The target is a bacterial anti-sigma factor antagonist.

Target sequence: MEITSRKMETNTIVSINGRLDAVSAPEFQNALLGLIDDGATMLLLDFDGVDYISSAGLRSILVVAKKLRSGQGELSVAMLHDTVKEVFEISGFSSILPIFDTVEAALS

Starting minibinder sequence: EREREREGEREGEREGGRSGRILRILIEFARKLSRRIKRAIHHYVFGGDDEDSRREEEELERLLAYLSEFLEVLRRIRRRFLRRVRRRERRRRR

In silico complex, binder last:
């Protein structure tokens, strides 16, 4: 799994490539918590390159979402595909974080 | 006459009812599981930071794991159905 980030005017965009599973979730969570500790308040997760997510991956997203919310920030997600998109939909993640079809839509 | 129609409908419903009942059970289970997970996610994210929050994280991961396994089964069923539909379409066009 590869994680990269870039800072925009208001958002920090975090691109994830590969699988978000029990092996990679700790690295993912720590990277995002590190960005928050460094002052990021608006994180956008770009899931274009994510082809699999496990329960550990989903849990790590919730941990980050709660941390951002406690600091009056926001976590959002874009570019969900296929089975990953289905998991987000049926889990009801849209009730606690914004989900966008594209990164462009999320930044508007 | 009308009783015969109702009897025939009940027999047809029983034969199609097994498949329909299984699908209805799966959909109903998915709805219940989704509602339970949605409530738990909301409570965790909007709740305070305390001992119950850590227990909720673990419970959420268990529920999410169960959901993931259930969705994998449904995906296998759906993939088999779609392959059968595509085979029928190719045969008609060839």
């Amino acid at each position: 799994m590869e994680i990269t980030s870039r800072k925009m005017e208001t958002n920090t965009i975090v691109s994830i490539n590969g699988r978000l599973d029990a092996v990679s979730a700790p690295e993912f969570q720590n990277a995002l918590l590190g960005l928050i500790d460094d002052g990021a308040t608006m994180l956008l997760l770009d899931f274009d390159g994510v082809d699999y997510i496990s329960s550990a991956g989903l849990r790590s997203i919730l941990v980050v979402a709660k941390k951002l919310r406690s600091g009056q920030g926001e976590l959002s997600v874009a570019m969900l595909h296929d089975t990953v998109k289905e998991v987000f939909e049926i889990s009801g993640f849209s009730s606690i974080l914004p989900i966008f079809d594209t990164v462009e839509a999320a930044l508007s | 006459e009308r009783e015969r129609e109702r009897e025939g409908e009940r027999e047809g419903e029983r034969e199609g009812g097994r498949s329909g009942r299984i699908l209805r059970i799966l959909i109903e289970f998915a709805r219940k599981l989704s509602r339970r997970i949605k409530r738990a996610i909301h409570h965790y994210v909007f709740g305070g930071d305390d001992e119950d929050s850590r227990r909720e994280e673990e419970e959420l991961e268990r529920l999410l794991a169960y959901l993931s396994e259930f969705l994998e089964v449904l995906r296998r069923i759906r993939r088999r159905f779609l392959r059968r539909v595509r085979r029928r379409e190719r045969r008609r066009r060839r």

All structures and binding outcomes described here are computed predictions that only experiments could confirm.

## Mutant E58D

With E58D, the design is less likely to bind than the start, by the model. Binder position 58, in helix 3, makes no lasting target contact as either glutamate or aspartate. Elsewhere, the backbone of binder Gly47 loses its hydrogen bond to target Lys66. Aspartate keeps the charge but suits helices less well, so the cost may be indirect. The start remains the running best.

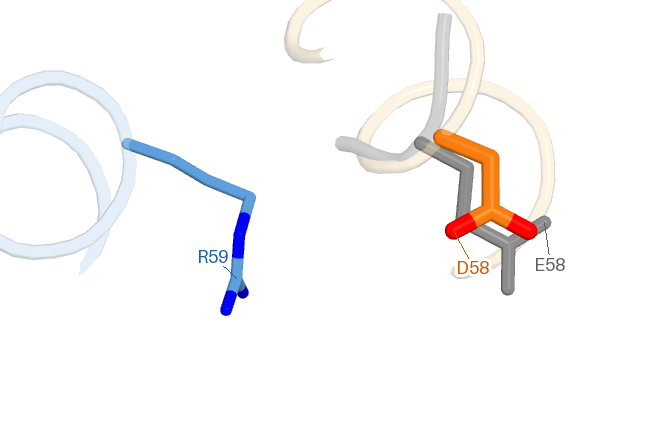
The E58D swap near target Arg59, with the old side chain in gray, the new one in orange and the target in blue. Dashes in these pictures mark polar contacts in a single prediction; only those that persist from model to model count as bonds in the text.

## Mutant S53Y

The model rates S53Y less likely to bind than the running best. In binder helix 3, Ser53 only grazes target Lys66, whereas tyrosine rests against it. Binder Leu60 also gains contact with target Leu62, but binder Gly47 loses its bond to Lys66 and binder Glu61 leaves target Ser55. Fitting the ring may disturb more than it adds.

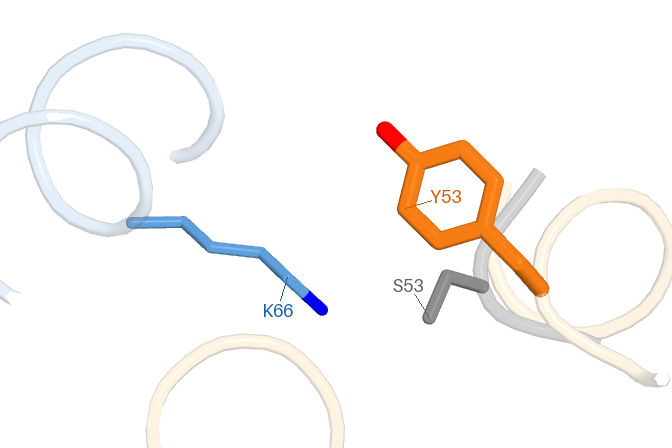
The S53Y swap beside target Lys66.

## Mutant E72Y

E72Y lowers the predicted likelihood of binding. Binder Glu72, in helix 3, has no stable target partner, and tyrosine merely brushes target Thr83. Binder Arg75 gains a hydrogen bond to that threonine and binder Leu60 meets target Leu62, while binder Gly47 and Glu61 lose their respective contacts with target Lys66 and Ser55. The ring probably buries too little surface to be useful.

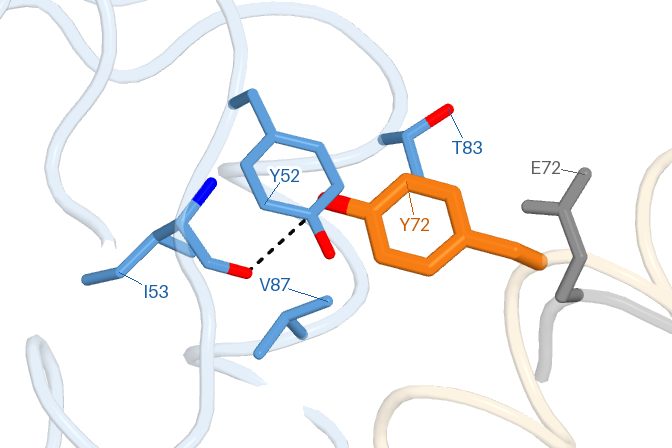
The E72Y swap with target Tyr52, Ile53, Thr83 and Val87.

## Mutant V45Q

The V45Q mutant is less likely to bind, according to the model. Binder Val45, in helix 2, lies against target Ile96. Glutamine keeps this contact, leans on target Lys66 and hydrogen bonds to the target backbone at Leu62 and Lys66. However, binder Lys38 parts from target Ser95, and binder Gly47 from Lys66. The new bonds may not repay these losses and the cost of removing water from an amide.

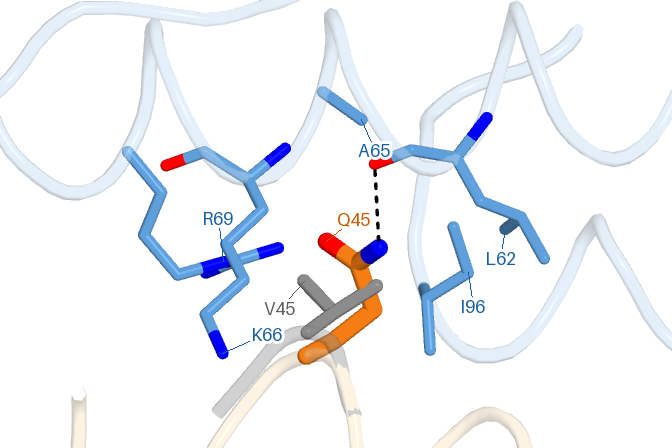
The V45Q swap among target Leu62, Ala65, Lys66, Arg69 and Ile96.

## Mutant E61T

Binding becomes less likely in the model with E61T. From binder helix 3, Glu61 lies along target Ser55, Ala56 and Arg59 and forms a salt bridge with the arginine. Threonine still touches Arg59 and hydrogen bonds to it, but is neutral and no longer reaches Ser55 or Ala56. Both length and charge plausibly matter, though this swap cannot separate them.

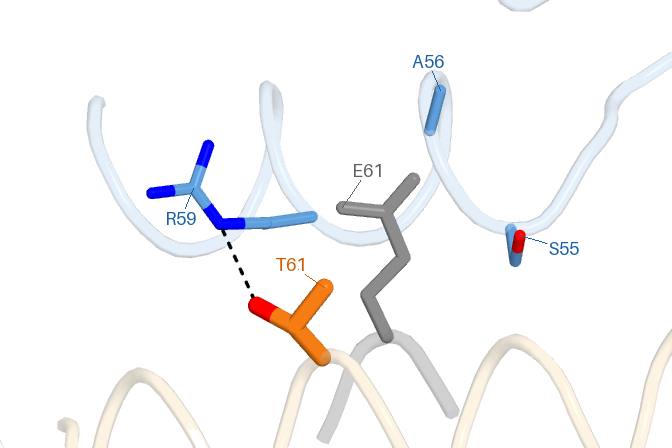
The E61T swap facing target Ser55, Ala56 and Arg59.

## Mutant G48Q

G48Q gives a design that the model considers less likely to bind. Binder Gly48 sits in the loop between helices 2 and 3, where its backbone, like that of Gly47, hydrogen bonds to target Lys66. With glutamine these bonds disappear and no lasting contact replaces them. Glycine allows backbone angles that other residues disfavor, which this loop may need to reach the lysine.

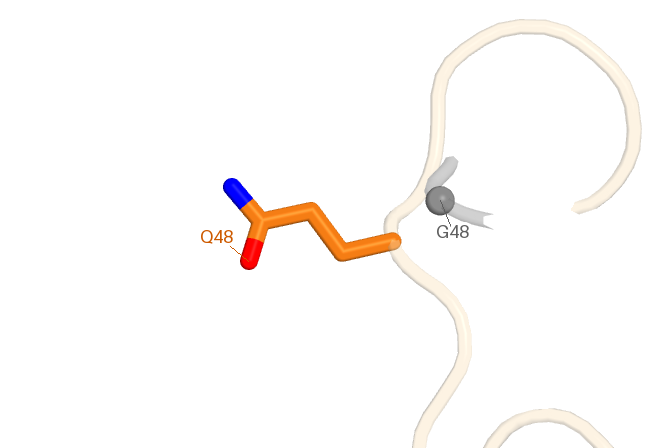
The G48Q swap, with no target residue near enough to be drawn.

## Mutant I37Q

By the model, I37Q is less likely to bind than the running best. Isoleucine and glutamine at this site in binder helix 2 both contact target Ser91, and the mutant adds packing between binder Ile41 and target Gly92. The contacts therefore do not explain the decline. One possibility is that a polar amide fits poorly where a hydrophobic side chain was sheltered.

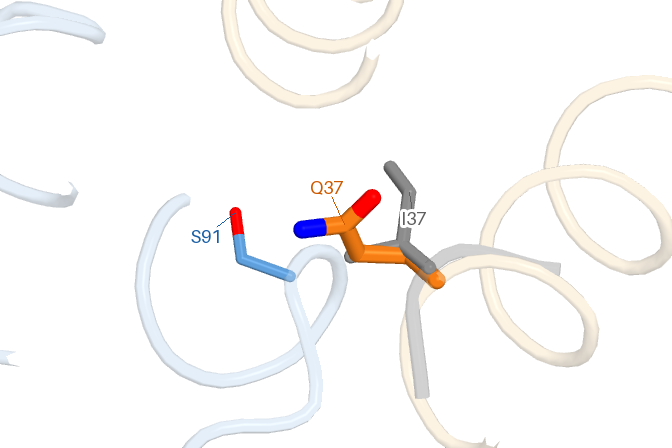
The I37Q swap next to target Ser91.

## Mutant R75Q

The R75Q swap makes predicted binding less likely. Binder Arg75, in helix 3, rests on target Thr83 and forms a salt bridge with target Glu86, while the shorter, neutral glutamine only skims them. Binder Leu60 picks up target Leu62, but binder Gly47 and Glu61 separate from target Lys66 and Ser55, respectively. Loss of the charge pair is a plausible cause.

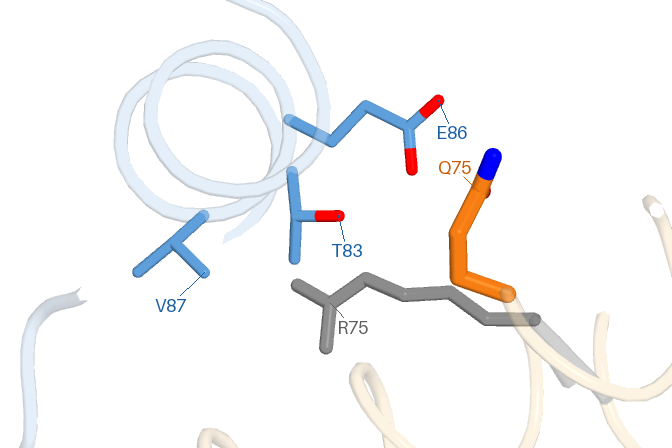
The R75Q swap with target Thr83, Glu86 and Val87.

## Mutant R78K

R78K is about as likely to bind as the running best, by the model, and is not adopted. Neither arginine nor lysine holds a persistent target contact from this position in binder helix 3 in this comparison. Both are long and positively charged, which may be why the exchange matters little.

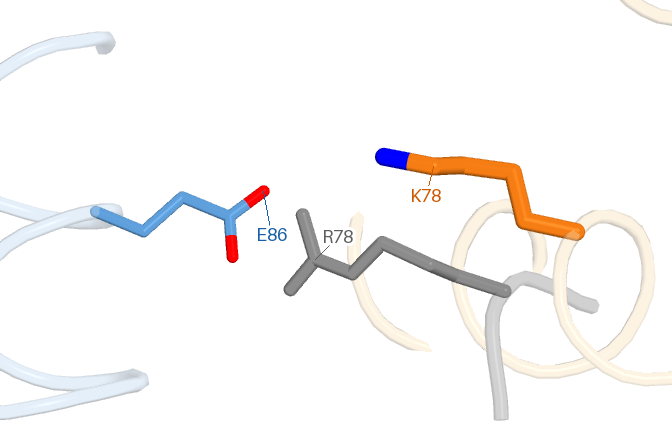
The R78K swap near target Glu86.

## Mutant R75T

The model finds R75T less likely to bind. Threonine in binder helix 3 gives up the arginine's contacts with target Thr83 and Glu86. Binder Glu72 gains a hydrogen bond to target Tyr52, but binder Gly47, Glu61 and Leu71 lose contact with target Lys66, Ser55 and Ile90, respectively. Together with R75Q, this suggests that position 75 benefits from a long, positive side chain.

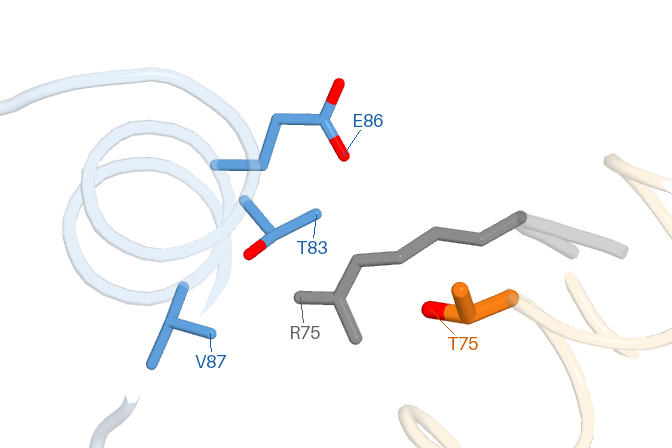
The R75T swap opposite target Thr83, Glu86 and Val87.

## Mutant L71I

L71I reduces the modelled likelihood of binding. Isoleucine in binder helix 3 keeps leucine's hydrophobic contacts with target Val87 and Ile90, but nearby binder Arg75 loses its salt bridge to target Glu86. Binder Gly47 and Glu61 also let go of target Lys66 and Ser55, respectively, while binder Leu60 gains target Leu62. Branching closer to the backbone may change how the helix sits.

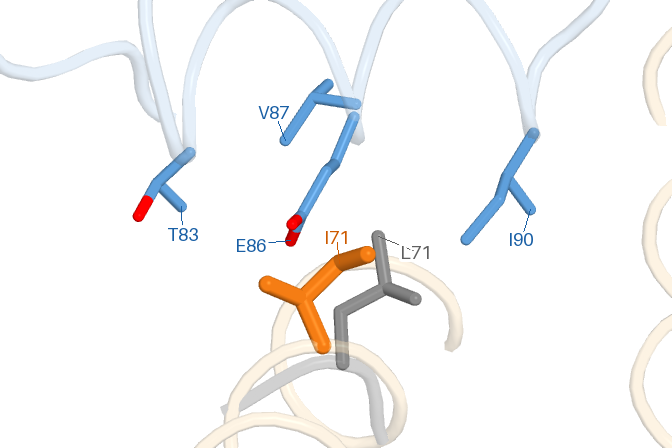
The L71I swap among target Thr83, Glu86, Val87 and Ile90.

## Mutant E57A

With E57A, the design is more likely to bind, by the model, and becomes the running best. Binder Glu57, in helix 3, forms a salt bridge with target Arg59, whereas alanine simply nestles against that residue. Because binder Glu61 already pairs with the same arginine, another acid one turn away may add little while repelling its neighbor. Alanine's strong preference for helices could also help. The swap is carried forward.

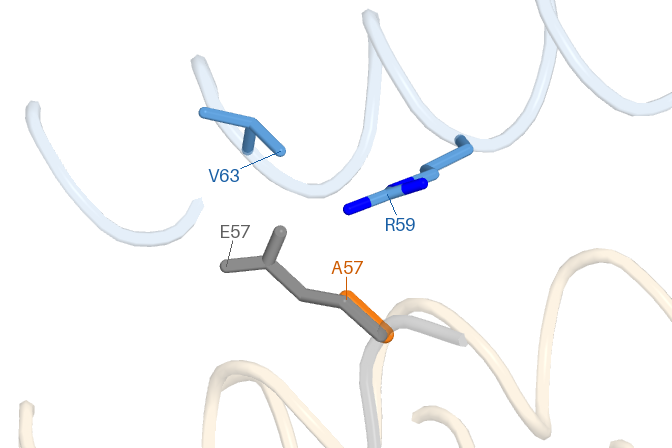
The E57A swap beside target Arg59 and Val63.

## Mutant S53F

Adding S53F to the E57A design makes it less likely to bind in the model. Phenylalanine in binder helix 3 turns serine's glancing touch on target Lys66 into packing, and binder Leu60 reaches target Leu62. Binder Gly48, however, loses its backbone hydrogen bond to Lys66. Tyrosine here also costs a loop bond, suggesting that aromatic rings interfere with the loop's hold on this lysine.

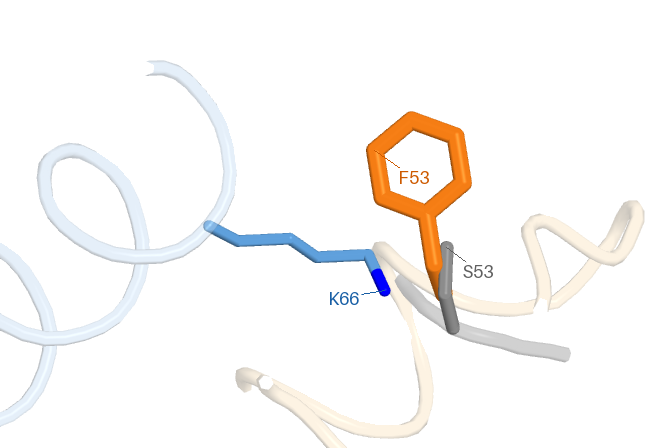
The S53F swap next to target Lys66.

## Mutant E61I

The E61I mutant is far less likely to bind than the running best, by the model. In binder helix 3, isoleucine keeps contact with target Ser55 but trades target Ala56 and the Arg59 salt bridge for target Leu58 and Leu62. Binder Glu58 replaces binder Ala57 against Arg59, binder Leu64 moves from target Ser55 to Ser91, and binder His42 leaves target Ile96.

These changes suggest that the binder shifts as isoleucine settles onto a hydrophobic patch. With Glu57 already gone, the swap also removes the remaining salt bridge to Arg59, which may help explain why the penalty exceeds that of E61T.

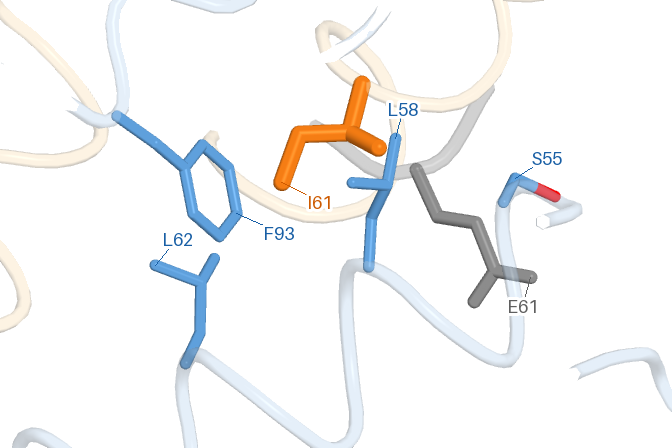
The E61I swap, with the old binder overlaid on the new pose, near target Ser55, Leu58, Leu62 and Phe93.

## Mutant S34G

The model rates S34G more likely to bind, and it joins E57A in the running best. Binder Ser34, in helix 2, presses against target Ile90 and hydrogen bonds to its backbone, while glycine makes only faint contact with target Ile90 and Ser91. The contacts do not account for the gain. Removing the side chain may let the helix settle more comfortably against the target.

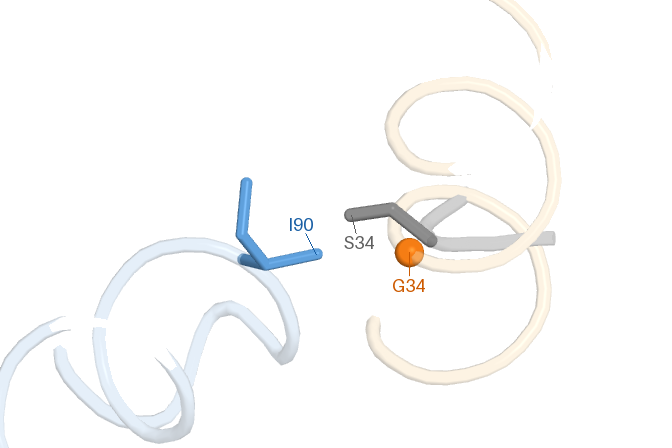
The S34G swap beside target Ile90.

## Mutant F46L

F46L leaves the predicted likelihood of binding about the same and is not kept. Binder Phe46, at the end of helix 2, contacts target Arg69 and Ile96, but leucine retains only Arg69. Binder Val45 switches from Ile96 to Arg69, and binder His42 packs and hydrogen bonds with target Ser95 as binder Lys38 withdraws from it. These gains and losses may roughly cancel.

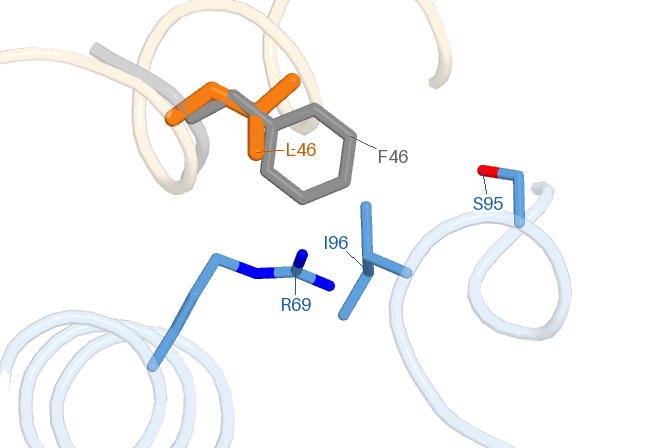
The F46L swap with target Arg69, Ser95 and Ile96.

## Mutant L67Y

According to the model, L67Y makes binding less likely. Binder Leu67, in helix 3, fits against target Ile90 and Ser91, whereas tyrosine holds only Ile90. Binder Lys38, Leu71 and Arg75 also lose their packing with target Gly92, Val87 and Thr83, respectively. Losses on both helices suggest that the larger, rigid ring props the surfaces apart.

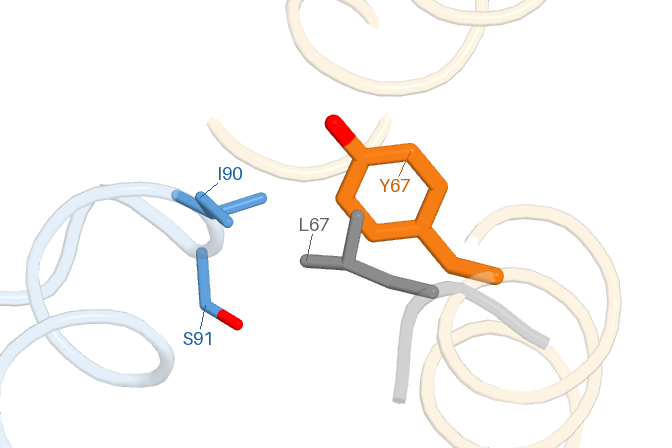
The L67Y swap facing target Ile90 and Ser91.

## Mutant F46Y

The F46Y mutant is roughly as likely to bind in the model as the running best, which stays unchanged. Tyrosine in binder helix 2 preserves phenylalanine's contacts with target Arg69 and Ile96. Its hydroxyl gains no target hydrogen bond, so it appears to be accommodated without benefit.

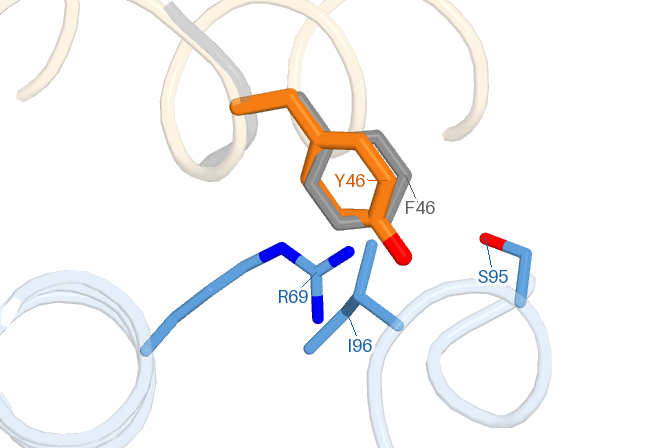
The F46Y swap near target Arg69, Ser95 and Ile96.

## The final design

The best design overall is S34G/E57A, which is more likely to bind than the start, by the model, and has a confidently predicted interface.

Final sequence: EREREREGEREGEREGGRSGRILRILIEFARKLGRRIKRAIHHYVFGGDDEDSRREAEELERLLAYLSEFLEVLRRIRRRFLRRVRRRERRRRR

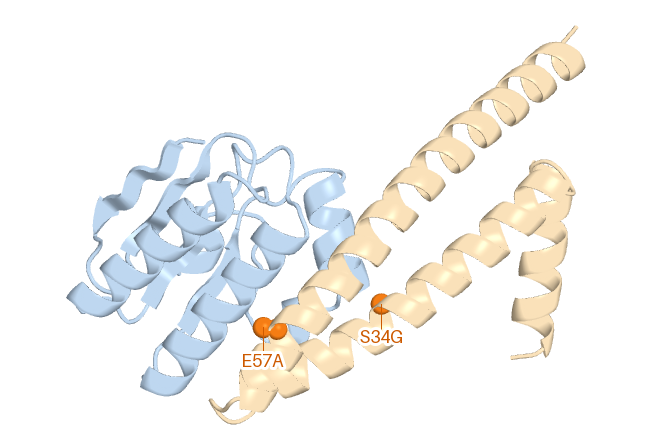
The final complex, with the target in pale blue, the binder in pale orange and the S34G/E57A sites as orange spheres.

## What the target wants from a binder

The predictions favor two helices that lay hydrophobic side chains on a mostly helical target surface. From binder helix 2, Ile37 meets target Ser91, Ile41 covers target Leu62, Phe93 and Ile96, and Tyr44 lies on target Leu62 and Lys66. Binder His42, Val45 and Phe46 gather around Ile96. From helix 3, Leu64 contacts target Ser55 and Leu58, Leu67 contacts target Ile90 and Ser91, and Leu71 contacts target Val87. The roles of binder positions 41, 42, 44 and 64 rest on modelled contacts alone, since no swap tests them.

Around this core, the model prefers binder Glu61 for target Arg59, binder Arg75 for target Glu86, and a glycine loop that offers its backbone to target Lys66. Binder Arg78 also pairs with Glu86 in the final design, although lysine does about as well in the starting one. Small residues are favored at binder positions 34 and 57, even at the price of a polar contact, and position 46 accepts phenylalanine, leucine or tyrosine.

Within the binder, the predictions argue against aromatic rings at 53, tyrosine at 67 or 72, glutamine at 37, 45 or 48, and even the conservative swaps E58D and L71I. They also disfavor neutral replacements for Arg75 or Glu61, most strongly isoleucine at 61 once position 57 is alanine.